User: This site on sarcosine oxidase subunit gamma, from Actinomycetes, mixes glycine-rich loops with strands carrying acidic and basic side chains. How does a nanobody grip a surface that offers so much backbone and charge, and so little hydrophobic bulk?

The target: MTVSALVRHSPLEDWAPRFAALAPAVSLAERPFLTQLTLRVATGQRAAVSAALSCPLPERPCTATGGEGVEVLWLGPDEYLVLAPPGSEAALLSRVDGLCLSAVDTSAQRTALDLSGPHARDVLAHGCAIDLHPLGSPPGTCVQTLLARAGVVLVARGGDAFTVLVRSSFAGYLAAWLVDAATEYVGES

The starting nanobody: QVQLQESGGGLVQAGGSLRLSCTYSGQTYSIYAIGWFRQAPGKERETVATISWYPGTTQYADAVKGRFTISRDNAKDTVYLEMNSLKPEDTAVYYCASNPNIYDPDAWKNWGQGTQVTVSS

Predicted structure:
């Protein structure tokens, strides 16, 4: 990550101590400042875009793909969310230039929360109607859904691990909700 | 690009211990896992242990389970391999590698130059 002359602030930059208090029942951390590009891609351009990103686009609904430090989430029939290291925006936009119906830097729209641990599914189940059983949500399953009252993109990572992409304006609400929902599992060891 | 550097190898007697270090630098946000691998003369390179970033899961080859521990220190940008109860058959060049593909557990790249571990009887 390249540090600029201006100090960057993430939506959850002050939450690390409260998240740390949930261990080991739940591991929760913000992954701030990810590059996020929203792409609309015509069917005939999918191969070219995949090559340009060095990452195949997902071919099935509600799935994600990975490659060369890049992850691509299926958001709809012609819509994809690209996740990449902070500071990758200009390079990735240049690589897909002229190939997409649209390519927009949406990095500021959402922040990422990584949630894992033996009670991660229990916590999510308090606020999410989606079947989180591993057979119904294998690694790379990604869905747009509600978690509590926040709209999220929920990505299954395998095992007891998930990534939650939440709009920046709802990040504080969701962080507070997750901490509260996890509290019943803390200290039972 | 991600760059990896191994250190900590050496000569040790059977039953002894060593700790290997894999220091990573560059575009470290692109790292989804680090693995330790080894190659003895005349043999294929084999996986020893891996650690994922998200969620931090560790995996071990059967031959080293219970004796080796992989761990990560984010403050030092280093992944360690603690090797205990070493046997002559652990003698090899040990390599670390990174995996930039969150969904392909075999996409190892950015290999270090290796560090020699020799276990004498």
């Amino acid at each position: 990550m390249t540090v600029s002359a201006l100090v960057r602030h993430s939506p959850l930059e002050d939450w690390a101590p409260r998240f740390a208090a949930l261990a080991p029942a739940v591991s929760l951390a913000e992954r701030p400042f990810l590059t996020q590009l929203t792409l609309r891609v015509a069917t005939g351009q999918r191969a070219a875009v995949s090559a340009a990103l060095s990452c195949p686009l997902p071919e099935r609904p509600c799935t994600a793909t990975g490659g060369e430090g890049v992850e691509v989430l299926w958001l709809g029939p012609d819509e994809y969310l690209v996740l990449a290291p902070p500071g990758s925006e200009a390079a990735l936009l240049s690589r897909v230039d002229g190939l997409c119906l649209s390519a927009v830097d949406t990095s500021a729209q959402r922040t990422a929360l990584d949630l894992s641990g033996p009670h991660a599914r229990d916590v999510l189940a308090h606020g999410c109607a989606i079947d989180l059983h591993p057979l119904g949500s294998p690694p790379g399953t990604c869905v747009q859904t509600l978690l509590a009252r926040a709209g999220v993109v929920l990505v299954a990572r395998g095992g007891d691990a998930f990534t939650v992409l939440v709009r920046s304006s709802f990040a504080g609400y969701l962080a507070a909700w997750l901490v509260d929902a996890a509290t019943e599992y803390v200290g039972e060891s | 690009q991600v760059q990896l550097q191994e250190s900590g190898g050496g000569l040790v007697q059977a039953g002894g211990s060593l700790r290997l270090s894999c220091t990573y630098s560059g575009q470290t946000y692109s790292i989804y896992a680090i693995g330790w691998f080894r190659q003895a003369p005349g043999k294929e390179r084999e996986t020893v242990a891996t650690i994922s970033w998200y969620p931090g899961t560790t995996q071990y080859a059967d031959a080293v389970k219970g004796r080796f521990t992989i761990s990560r220190d984010n403050a030092k940008d280093t992944v360690y391999l603690e090797m205990n109860s070493l046997k002559p058959e652990d003698t090899a060049v040990y390599y670390c590698a990174s995996n930039p593909n969150i969904y392909d557990p075999d996409a190892w790249k950015n290999w270090g130059q290796g560090t020699q571990v020799t276990v004498s009887s």

Numbering runs sequentially along each chain, with no antibody scheme.

Advisor: It has to fit closely while giving partners to the polar groups it buries. At the start, the binder's CDR3 lies along the target's 64–71 stretch, with CDR1 and CDR2 making further contacts. All structures and outcomes here are computed, and none comes from an experiment.

User: In the first round, would Y54→D with P55→S be a step backward for this binder?

Advisor: Yes, predicted binding worsens sharply. In CDR2, the binder's Y54 rests against target R31 and D114, and its P55 against target A161. The variant has no reliable placement. An acid near D114 or a floppier loop without proline could each be responsible.

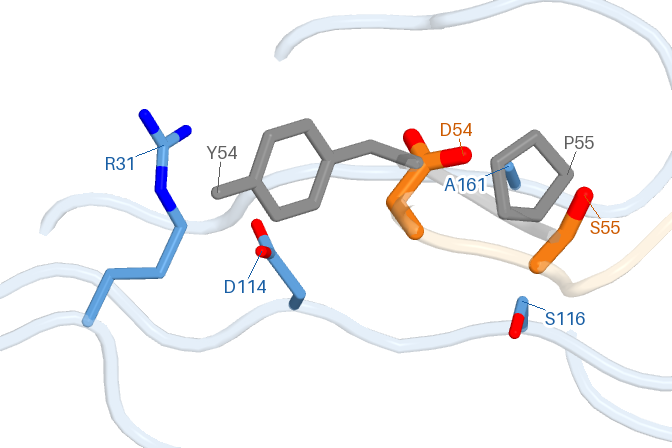
Y54→D and P55→S near target R31, D114 and A161, with old side chains in gray, new ones in orange and target residues in blue. Dashes in these pictures mark polar contacts in a single prediction; the text follows the consensus of the predictions, so the two can differ.

User: Explain whether Y54→L with N101→W gains or loses affinity against the parent sequence.

Advisor: It loses a great deal of predicted affinity. The binder's N101, in CDR3, sits against target G66 and G67 and hydrogen-bonds to the G66 backbone. Tryptophan may be too bulky there, but the ring at 54 goes too, and no dependable pose remains to separate the effects.

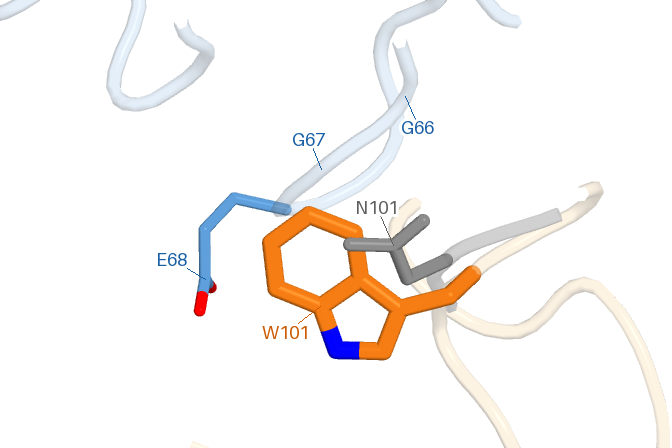
N101→W beside target G66, G67 and E68.

User: Claim: the variant with Y29→G and Y32→H binds about as well as the parent sequence. True or false?

Advisor: False; it is predicted to bind worse. In CDR1, the binder's Y29 leans on target P85 and P86, while Y32 covers target G69. Rings can lie closely against proline and glycine, and here one is removed and the other shrunk. The new pose is uncertain, and this round cannot say which edit matters.

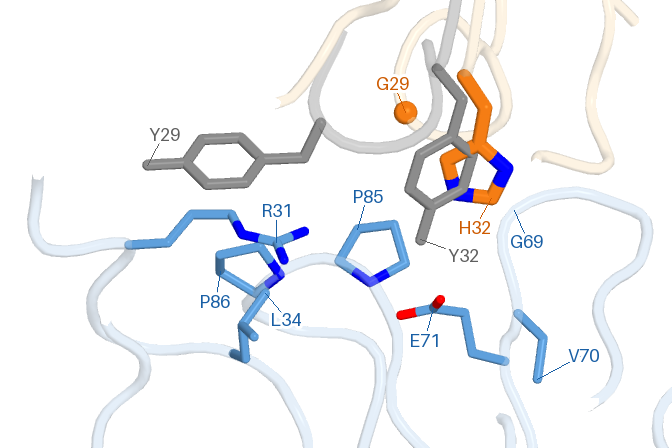
Y29→G and Y32→H near target G69, P85 and P86.

User: True or false: Y54→S with I102→L changes binding very little.

Advisor: False; modelled binding deteriorates. The binder's I102, in CDR3, lies against target E71 and R157. Leucine branches at a different carbon and may fit differently, while serine at 54 lacks tyrosine's reach toward target R31 and D114. The variant's contacts cannot be read with confidence.

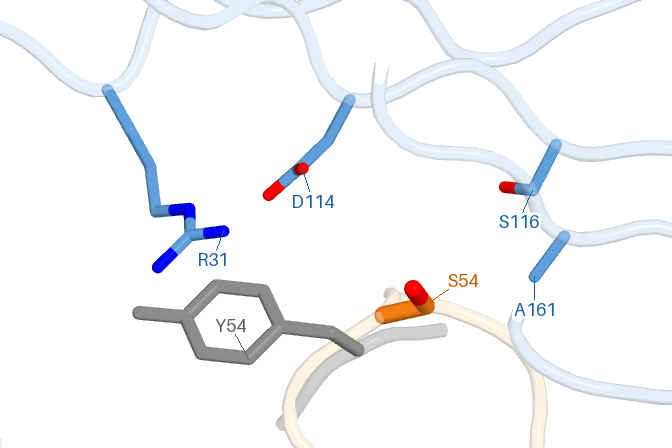
Y54→S near target R31, D114 and S116.

User: What's the verdict on Y29→M with I102→L?

Advisor: Unfavourable, with much weaker predicted binding and no settled pose. A flexible chain replaces the binder's ring beside target P85 and P86. Both variants containing I102→L fare poorly, which casts suspicion on it, though neither tests it alone.

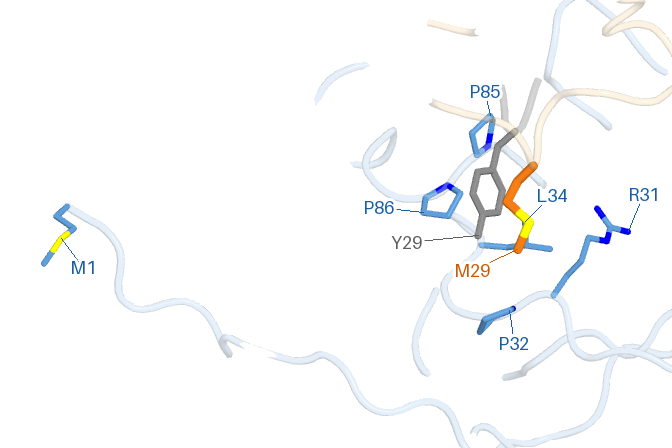
Y29→M near target P85 and P86.

User: Would Y54→G with Y103→M set the binder back?

Advisor: Yes, a long way in the prediction. The binder's Y103, in CDR3, nestles among target A64, T65, G66, E71, P139 and G140, and hydrogen-bonds to E71 and R157. Methionine has neither its flat ring nor its hydroxyl. Glycine also strips the side chain from 54, so either edit could explain why the variant finds no clear position.

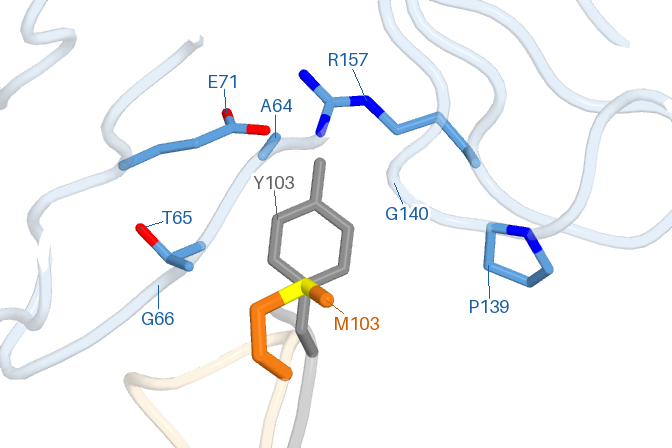
Y103→M laid onto the earlier design's pose, among target A64, T65, E71, P139 and R157.

User: Does Y29→G alone gain or lose affinity?

Advisor: It gains predicted affinity and becomes the parent sequence. The binder gives up its packing against target P85 and P86, leaving glycine just grazing P85. Lost contact doesn't explain a gain; perhaps glycine lets CDR1 settle more comfortably. This also points to Y32→H as the harmful edit in the earlier pair.

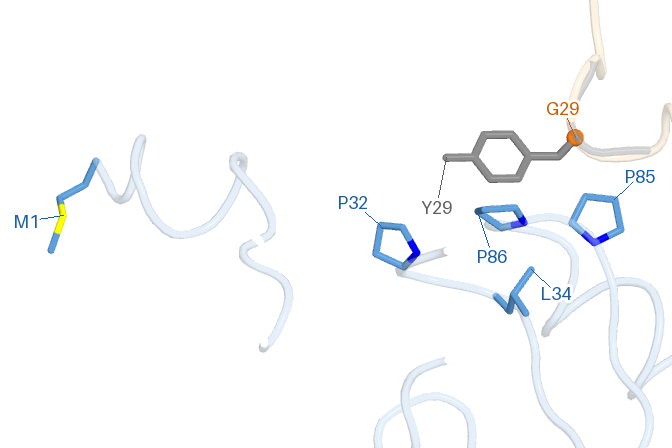
Y29→G near target P85 and P86.

User: Claim: adding S30→T and K109→R leaves binding about equal. True or false?

Advisor: False; the variant is predicted to bind better, and both edits carry forward. In CDR1, the binder's S30 only brushes target G69 and P85, whereas threonine, with its extra methyl, rests against G69. In CDR3, arginine keeps the salt bridge that K109 makes with target E68, and its broader charged group may suit that carboxylate. Either edit, or both, could supply the gain.

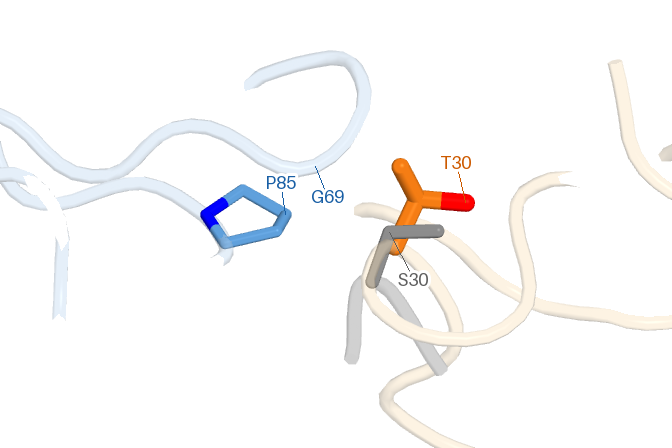
S30→T beside target G69 and P85.

User: True or false: T30→G with Y54→R makes little difference against this parent sequence.

Advisor: False; computed binding deteriorates badly. Glycine at binder position 30 loses most of the contact with target G69. At 54, where tyrosine now lies against target R31, arginine touches R31 and D114 and forms a salt bridge with D114. It also brings its positive charge close to R31. That repulsion, the loss at 30, or both may outweigh the new bridge.

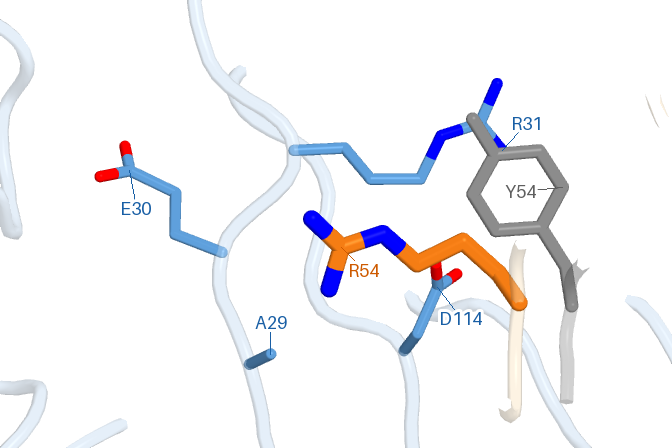
Y54→R near target R31 and D114.

User: What's the verdict on P100→K?

Advisor: Strongly unfavourable for predicted binding. The binder's P100, in CDR3, sits against target E68 and makes a backbone-to-backbone hydrogen bond with target G69. Lysine might seem a natural partner for E68, yet no trustworthy pose emerges. Proline's ring probably holds the loop in a shape that fits.

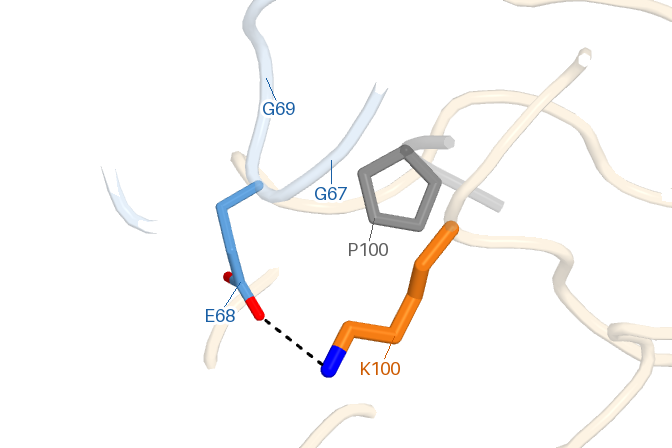
P100→K beside target G67, E68 and G69.

User: Would Y103→L be a step backward?

Advisor: Yes, a large one for modelled binding, with no convincing placement left. This isolates binder position 103. Leucine is hydrophobic, but it cannot hydrogen-bond to target E71 and R157 or offer a flat face to the surface around A64, T65 and P139. Hydrophobicity alone appears insufficient.

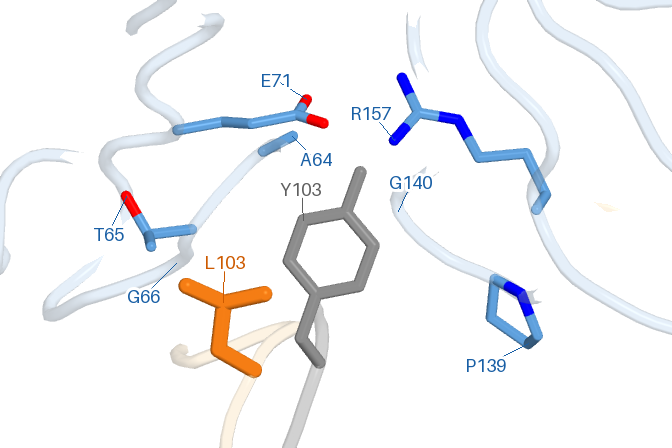
Y103→L laid onto the earlier design's pose, among target A64, T65, E71, P139 and R157.

User: Explain whether T30→L with Y103→W gains or loses affinity.

Advisor: It loses heavily in predicted affinity, and its pose is unresolved. Tryptophan keeps the binder aromatic at 103, but it is larger and has no hydroxyl for target E71 and R157. Leucine at 30 may also crowd target G69, where threonine fits, so the blame cannot be assigned.

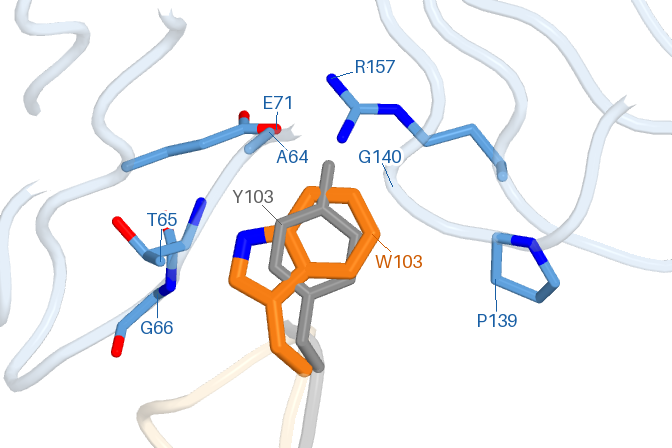
Y103→W laid onto the earlier design's pose, among target T65, G66, E71, P139 and R157.

User: Claim: P100→L binds about as well as the parent sequence. True or false?

Advisor: False; it is expected to bind worse. The binder keeps its contact with target E68 and its backbone hydrogen bond to G69, and Y103 even regains a contact with target G66 that the parent sequence lacks. The contacts don't explain the loss. Since lysine also does poorly, proline's backbone restraint is a plausible reason.

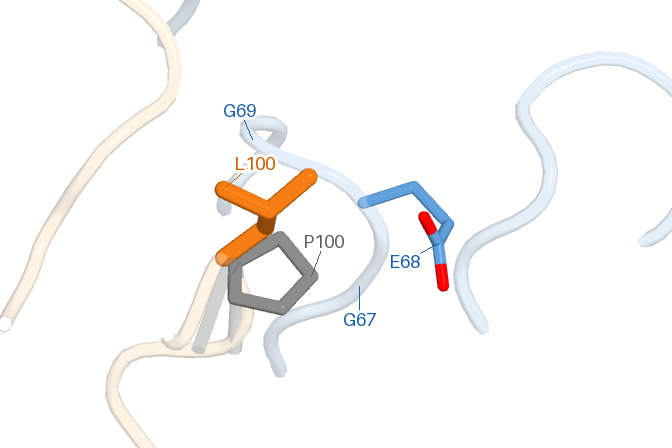
P100→L beside target G67, E68 and G69.

User: True or false: T30→S with Y54→F changes binding very little.

Advisor: False; predicted binding declines. Serine at binder position 30 only skims target G69 and P85. Without its hydroxyl, the ring at 54 trades target R31 for D114 and R157, and binder Y103 again reaches G66. The looser fit at 30 may be the cost, but the edits aren't separated.

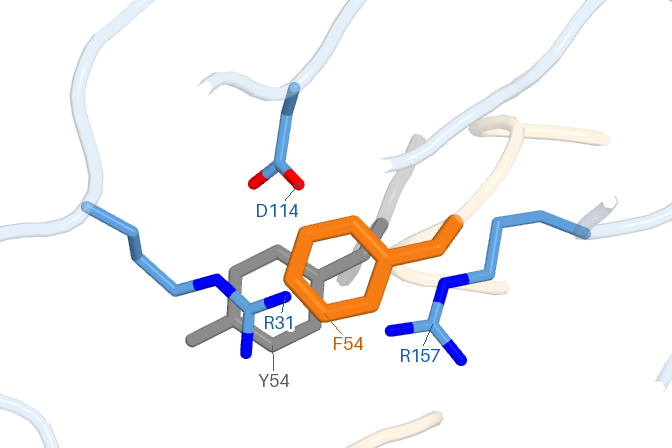
Y54→F near target R31, D114 and R157.

User: What's the verdict on W53→L with Y54→F?

Advisor: Favourable: predicted binding improves, and this becomes the parent sequence. The binder's ring at 54 leaves target R31 and settles across D114, L115, S116, R157 and A161, while Y103 picks up G66. Binder position 53 has no consistent target contact with either side chain, so leucine may act indirectly, letting CDR2 seat the ring. Y54→F also appears in the preceding, weaker variant, so its value may depend on having L53, keeping T30, or both.

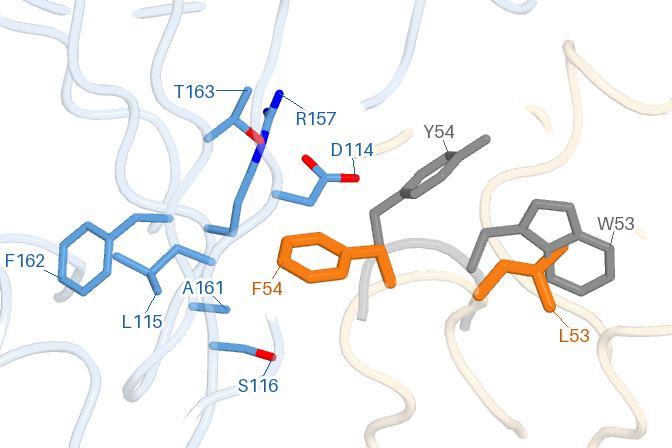
W53→L and Y54→F near target D114, L115, S116, R157 and A161.

User: Would N101→A with Y103→F be a step backward?

Advisor: Yes, predicted binding falls steeply, and the pose becomes unreliable. Alanine removes the binder's amide that bonds to the target's G66 backbone, and phenylalanine removes the hydroxyl that serves E71 and R157. Keeping the ring is not enough in this pair, though the two polar losses cannot be weighed separately.

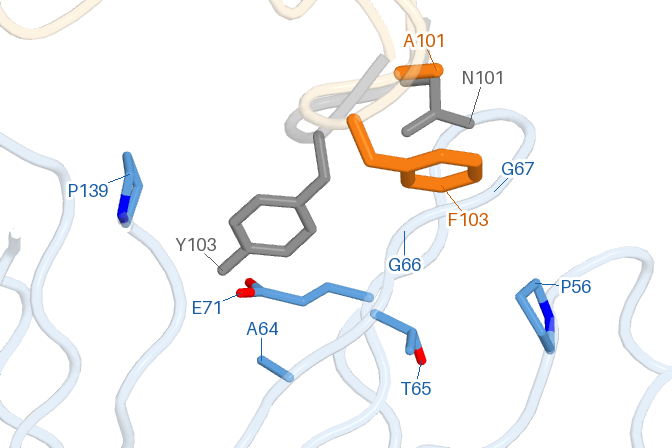
N101→A and Y103→F laid onto the earlier design's pose, near target T65, G66, G67 and E71.

User: Which design comes out best, and what does this target want from a binder?

Advisor: The best carries Y29→G, S30→T, W53→L, Y54→F and K109→R. It is predicted to bind far better than the start, with a confidently modelled interface.

Its sequence: QVQLQESGGGLVQAGGSLRLSCTYSGQTGTIYAIGWFRQAPGKERETVATISLFPGTTQYADAVKGRFTISRDNAKDTVYLEMNSLKPEDTAVYYCASNPNIYDPDAWRNWGQGTQVTVSS

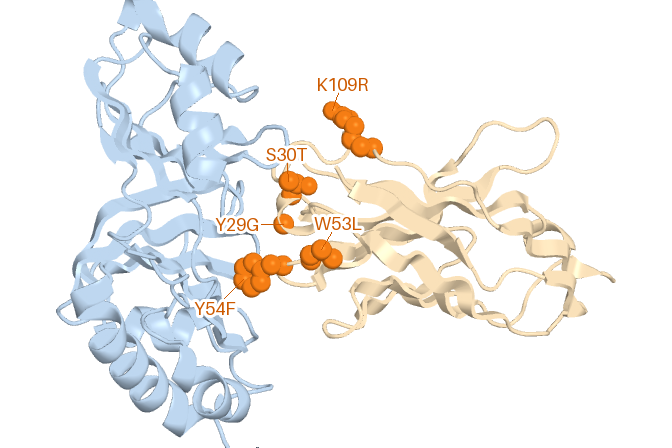
The whole final complex, with the target in pale blue, the binder in pale orange and side chains that differ from the start as orange spheres.

The predictions favor a CDR3 that matches the target's backbone and polar groups. That means proline at binder position 100 against target E68 and G69, and tyrosine at 103, bringing both a ring and a hydroxyl for E71 and R157. They also support N101 for the G66 backbone and I102 against R157, though these are only ever changed in pairs, and they retain a positive side chain at 109 for E68.

Around that core, they favor glycine at binder position 29, with T30 and Y32 resting on target G69. In CDR2 they favor phenylalanine at 54, alongside L53, lying across the target's D114–S116 strand and R157, with P55 on A161.

They argue against replacing the binder's P100 or Y103 or removing the N101 amide. Every variant with a charged or nonaromatic residue at 54, between the target's opposite charges, also fares worse, although each carries a second edit.